A protein surface built from helices and β-strands poses a mixed chemical problem: a binder must cover nonpolar side chains while finding partners for any polar groups it takes out of water. Here that surface belonged to an HK97 gp10 family phage protein, and the binder was a nanobody.

Target sequence: MAADIDRIVVNTEKRMLLVMKQSLINAINEMQTPVGKGGKMRVDTGFLRASGQASLNGMPSGPSMKPKEGSFDWSSTQTEATIGSMQFGAVLHWAWTANYARYREAYDGFMYSTLQNWQQIVDKVVAEAKARFP

Starting nanobody: QVQLQESGGGLVQAGGSLRLSCAASGTTSSINLSGWYRQAPGKERELVASIDNGGRTAYADSVKGRFTISRDNAKNTVYLQMNSLKPEDTAVYYCAVARLGRGRLPFLGFYWGQGTQVTVSS

This is the structural model for those sequences.
Amino acid sequence: MAADIDRIVVNTEKRMLLVMKQSLINAINEMQTPVGKGGKMRVDTGFLRASGQASLNGMPSGPSMKPKEGSFDWSSTQTEATIGSMQFGAVLHWAWTANYARYREAYDGFMYSTLQNWQQIVDKVVAEAKARFP
Amino acid sequence: QVQLQESGGGLVQAGGSLRLSCAASGTTSSINLSGWYRQAPGKERELVASIDNGGRTAYADSVKGRFTISRDNAKNTVYLQMNSLKPEDTAVYYCAVARLGRGRLPFLGFYWGQGTQVTVSS
Repeated sequence: MAADIDRIVVNTEKRMLLVMKQSLINAINEMQTPVGKGGKMRVDTGFLRASGQASLNGMPSGPSMKPKEGSFDWSSTQTEATIGSMQFGAVLHWAWTANYARYREAYDGFMYSTLQNWQQIVDKVVAEAKARFP
Repeated sequence: QVQLQESGGGLVQAGGSLRLSCAASGTTSSINLSGWYRQAPGKERELVASIDNGGRTAYADSVKGRFTISRDNAKNTVYLQMNSLKPEDTAVYYCAVARLGRGRLPFLGFYWGQGTQVTVSS
């Protein structure tokens, strides 16, 4: 009984941290979802989307203007690694470094609309975490 | 840098009340979404309550009608009033705050506290 309670407490703490991390990942992925795939972010060259970055050490830095050459794509890999290293008390910043990002957010609302759905995002993650750590 | 401090936890008898506070310090009055989460031994973790910038609230079914989230913008503090407490409400309660920045770069800042224990005895 005592060992089972201790194990349950440790798993509960692990699930709570996992829920917070996965909820952040899911929210960022929703913000990064293009209009053509059910999201609100219009994608032209892809630079805005590619300029999205997560940081635990202050505001992200990165190119503010589109480079002349190259393709622009975004992967959640860096974001997931950054969030995966978070501990309680950490501060996560996510930003798009493209210098026009604030106008696109004002027009399309891809960040604001996602945060309006935060409860639903968390509820889904809680259900999934329960399945992983019974 | 921004820090969150939870307070107001403690031991209380079933049927009693507690008021949790989550005060932001360090910087900024811009709180766009605040929430209380709880983590109980042997129970599922959950988002207990949230309040957005417009004052819209949401609650877990298990606490509706008993808990009330509110915000005092002047104090940069979010509150959770917990009434008619049950032993099942025993948990560590965590405050989390999401902040939208709308300056030169749009950003999401996410901050969370270290938790405060609530214990409800029967």

All structures and effects on binding were computed with a model, not measured. Residues are numbered sequentially along each chain, not by an antibody scheme. Every mutation was made in the nanobody, and each design was compared with the template, meaning the best sequence up to that point.

The first design introduced G109N into CDR3. The glycine had no assignable contacts, because the starting nanobody could not be placed reliably on the target. The predicted effect was positive, and the mutant became the template. N109 formed a hydrogen bond to H93 on a target strand, and replacing a flexible glycine may also have steadied the loop.

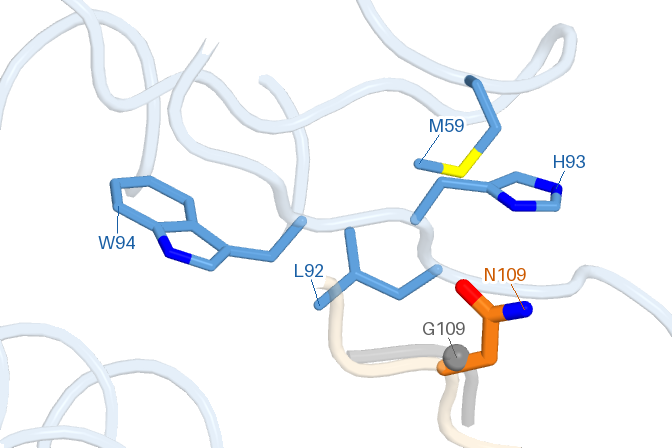
G109N beside target H93 and W94, with the old side chain in gray, the new one in orange and target residues in blue. The close-ups each come from a single predicted structure, whose polar contacts are dashed; the description keeps to bonds found in a majority of the models.

S50H/L100F/P106D altered a serine hydrogen-bonded to target Q119, a leucine lying against target M111, Y112 and L115, and a proline touching target W96, A101, R102 and E105. This design scored below the template, and its binding mode was uncertain. Larger rings may have crowded the interface, or the aspartate may have been repelled by E105.

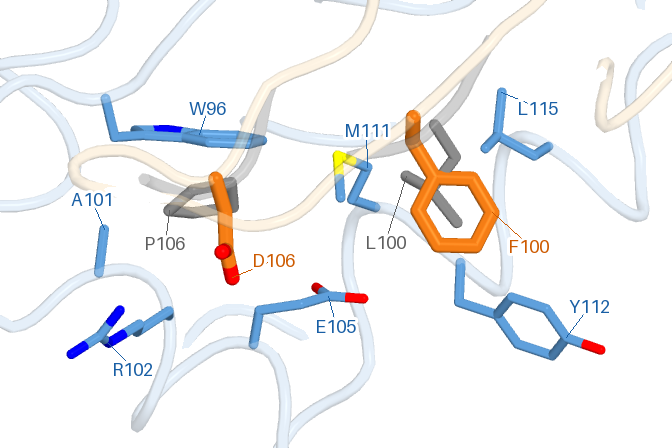
P106D and L100F with target W96, E105, M111 and Y112.

In L33G/R56K/A98N, the original L33 rested on target W118, while R56 and A98 only grazed target Q116 and L115, respectively. The predicted effect was strongly negative, and no dependable complex emerged. Removing the leucine's nonpolar contact was a plausible cause, although the mutations were not tested separately.

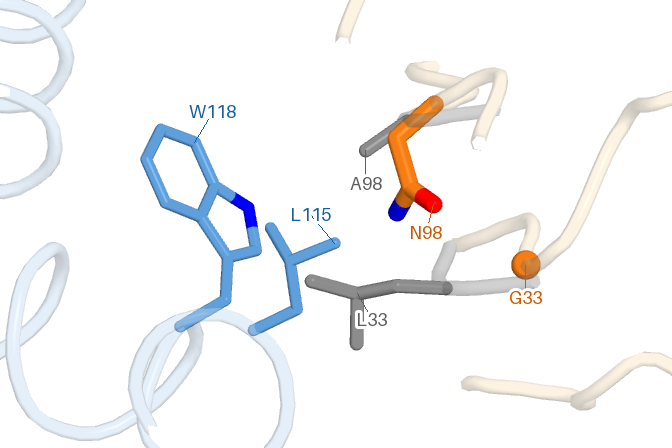
L33G and A98N near target L115 and W118.

Next came A58H/R102Q/L108Y. Nanobody A58 brushed target Q119, and nanobody R102 formed a salt bridge with target E105 while touching Y112. Nanobody L108 lay against target M31 and L115 and paired its backbone with W94. The design scored far below the template and could not be positioned with confidence. The loss of a charge or the burial of new polar groups could each have contributed.

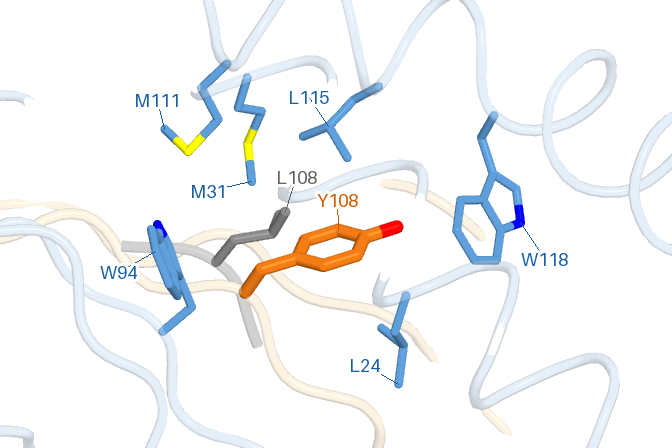
L108Y among target M31, W94 and L115.

P106I/L108R/Y111A replaced the same proline and leucine, both next to target tryptophans, along with a tyrosine that covered target V91. It fell far below the template, leaving no trustworthy contacts to inspect. A charged arginine in the leucine's nonpolar surroundings was a likely liability, but the other mutations may have shared the blame.

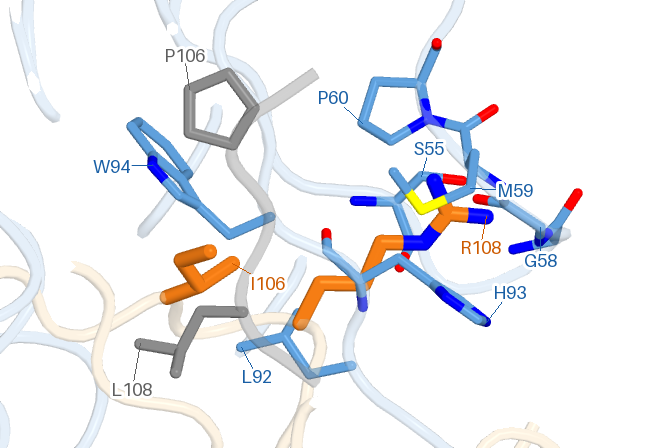
P106I and L108R laid onto the template's pose, near target M59, H93 and W94.

The single mutation F110Y changed a nanobody phenylalanine that contacted target L24 and W118 and shared a backbone hydrogen bond with L92. Its predicted effect was strongly negative, and the complex became ill defined. Since tyrosine adds only a hydroxyl, this hydrophobic site probably lacked either room or a polar partner for it.

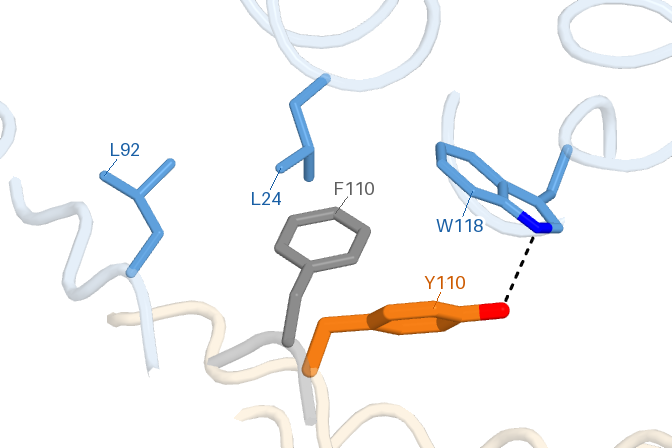
F110Y with target L24, L92 and W118.

F110L exchanged that same ring, set against target L24 and W118, for a branched aliphatic group. The design scored below the template, with no reliable placement. Hydrophobicity alone was apparently insufficient, and the size and flat face of phenylalanine seemed to matter.

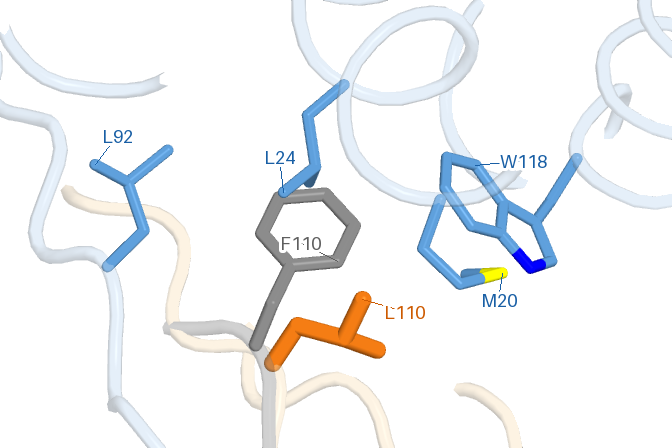
F110L with target M20, L24 and W118.

A58L enlarged the CDR2 alanine that made glancing contact with target Q119. The predicted effect was negative, and the model no longer settled on an arrangement. Leucine may have been too bulky beside the polar glutamine, though so faint an original contact explained little.

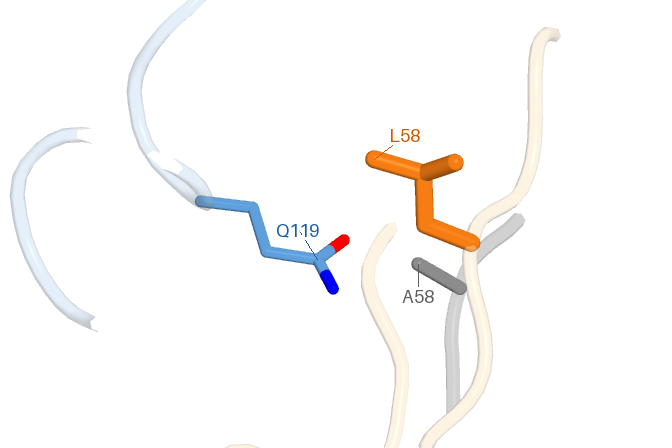
A58L next to target Q119.

P106L replaced the proline that sat among target W96, A101, R102 and E105. This design scored above the template and took its place, carrying G109N along. L106 kept those neighbors, reached target F110 and M111, and made a backbone hydrogen bond with W96, although nanobody N53 lost touch with target Y112. Unlike proline, leucine has a backbone NH to donate, so the mutation probably extended the strand pairing while filling more nonpolar space.

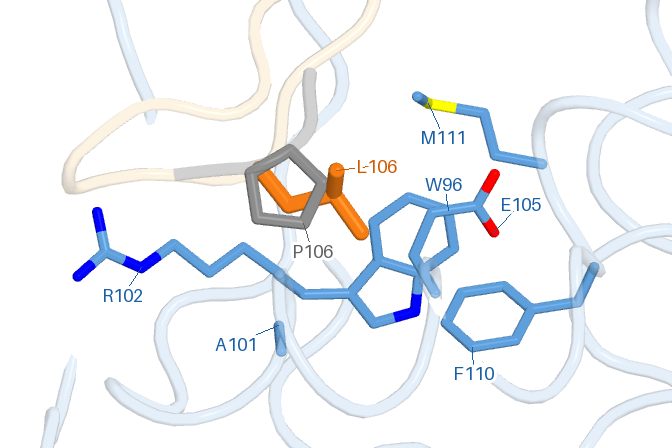
P106L among target W96, A101, F110 and M111.

N109Q lengthened the amide side chain that touched and hydrogen-bonded to target H93. It scored about level with the template and was not retained. Glutamine preserved the bond and reached target M59. Nearby, nanobody L108 gained packing with target W94 and M111, while nanobody F110 lost target W118. Either amide therefore seemed adequate.

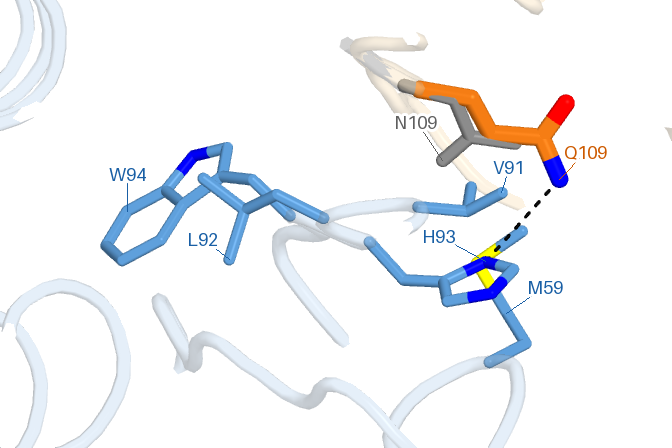
N109Q beside target M59 and H93.

F107E put a carboxylate in place of a ring that lay on target M59 and A95. The predicted effect was neutral, so the template stood. Glutamate kept both contacts, nanobody G101 and L105 gained backbone hydrogen bonds to target R102, and L105 also met target T97. Position 107 was probably exposed enough for a charge to remain hydrated.

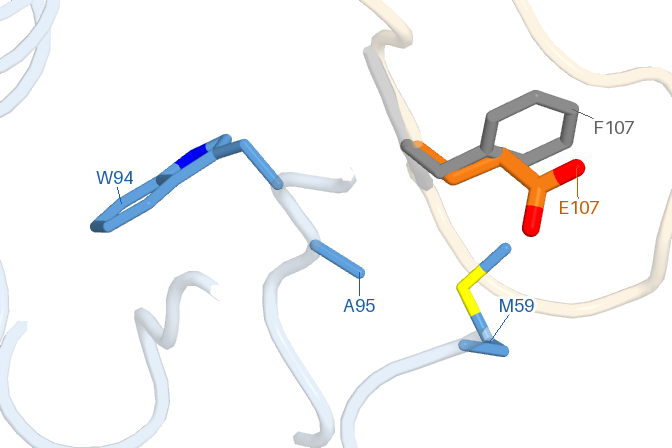
F107E beside target M59 and A95.

With F110P, the nanobody residue that paired with target L92 and touched L24, L92 and W118 became proline. The result scored far below the template and lacked a credible docking geometry. Proline removed both the aromatic ring and the backbone NH, likely disrupting packing and strand pairing together.

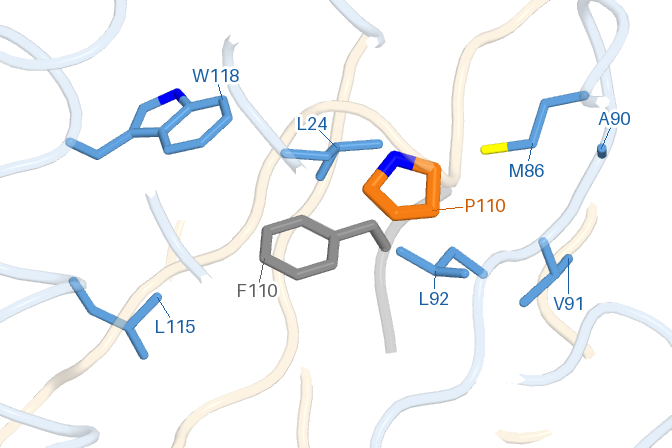
F110P laid onto the template's pose, near target L24, L92 and W118.

L106F enlarged the leucine that paired with target W96 and contacted A101, R102, E105, F110 and M111 of the target. A large negative effect was predicted. The backbone bond survived, but contact with target F110 disappeared. Nanobody L108 also traded target M31 for M111, and nanobody F110 lost target W118. The rigid ring may have displaced the loop enough to disturb its other anchors.

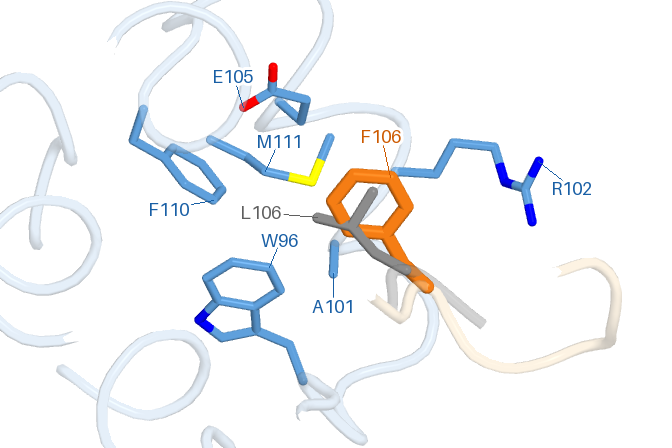
L106F among target W96, E105, F110 and M111.

L108Y was then made alone, at the leucine that touched target M31 and L115 and paired with W94. It scored far below the template. Tyrosine retained the backbone bond and the L115 contact but lost M31, suggesting that its hydroxyl was poorly accommodated in this nonpolar pocket.

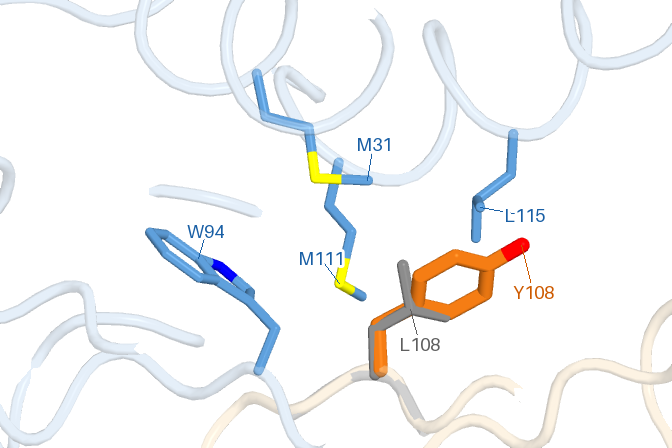
L108Y with target M31, W94, M111 and L115.

G103Q/L105K/F107I changed a glycine whose backbone bonded to target R102, a leucine touching target M59, and the phenylalanine on target M59 and A95. The design scored roughly the same as the template and was set aside. Q103 and I107 preserved the earlier contacts, while K105 hydrogen-bonded to the backbone of target P60. The backbones of nanobody residues 101, 104 and 105 engaged target R102, and nanobody L108 gained target M111, but nanobody F110 lost target W118. The mutated positions appeared permissive, unless gains and losses had cancelled.

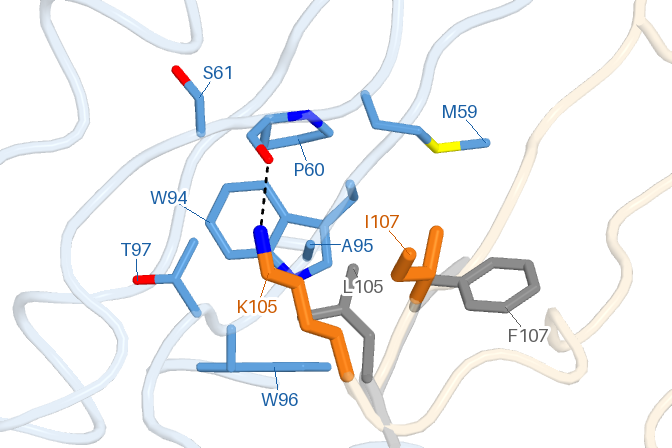
L105K and F107I near target M59, P60 and A95.

In N53L/G103T/L108F, the outgoing asparagine had no stable partner, the glycine backbone bonded to target R102, and the leucine occupied the site by target M31 and L115. This design scored far above the template and replaced it. L53 now covered target Y112, L115 and Q116. F108 kept the backbone pairing and contacted target I28, M31, W94, M111 and L115. T103 maintained the bond to target R102, joined by nanobody R104, while nanobody Y37 lost target M20. Added nonpolar burial at 53 and 108 probably helped, the ring here carrying no hydroxyl, but no single mutation could be credited.

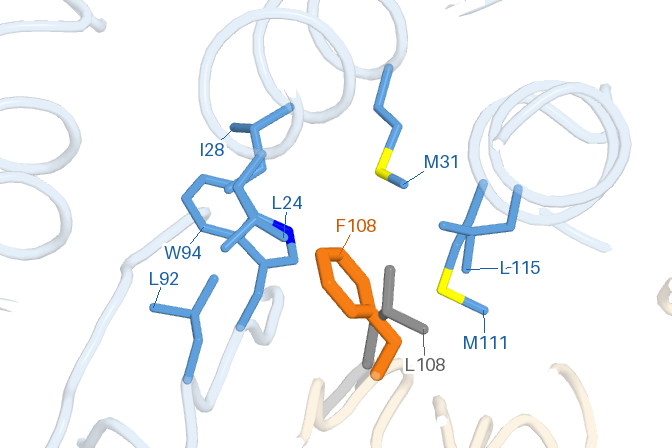
L108F among target I28, M31, W94, M111 and L115.

L53R/R102E/T103S altered the new leucine on target Y112, L115 and Q116, a nanobody arginine now resting on target M111, and the threonine bonded to target R102. The predicted effect was negative. R53 retained only Y112, and E102 and S103 merely skimmed target R102. New contacts of nanobody L33 with target L115, and of nanobody Y37 with target M20 and V122, apparently did not offset the lost packing and hydrogen bonding.

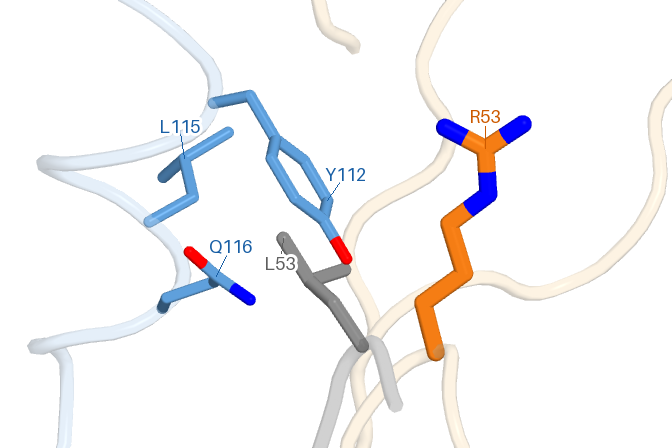
L53R facing target Y112, L115 and Q116.

The best design overall was N53L/G103T/P106L/L108F/G109N, which scored far above the starting nanobody and had a confidently predicted interface.

Its sequence: QVQLQESGGGLVQAGGSLRLSCAASGTTSSINLSGWYRQAPGKERELVASIDLGGRTAYADSVKGRFTISRDNAKNTVYLQMNSLKPEDTAVYYCAVARLGRTRLLFFNFYWGQGTQVTVSS

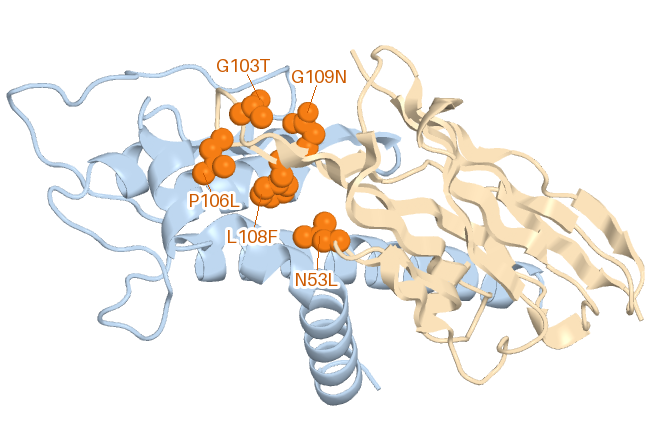
The final complex, with the target in pale blue, the nanobody in pale orange and the side chains that differ from the start as orange spheres.

Against this target, the predictions favored a CDR3 that ran alongside a strand, with the backbones of nanobody residues 106, 108 and 110 bonded to target W96, W94 and L92. Nanobody W112 continued the pairing at target G89, and other framework contacts included nanobody Y37 with target W118 and Q119, and a salt bridge from nanobody E44 to target R15.

The preferred nanobody side chains were nonpolar and closely fitted: leucine at 106, phenylalanine at 110 and, tested only in combination, phenylalanine at 108 with leucine at 53. An amide at 109 suited target H93, whereas positions 103, 105 and 107 accepted varied chemistry. The predictions disfavored tyrosine at 108 or 110, phenylalanine at 106, leucine at 110, and proline wherever the paired backbone needed to donate a hydrogen bond.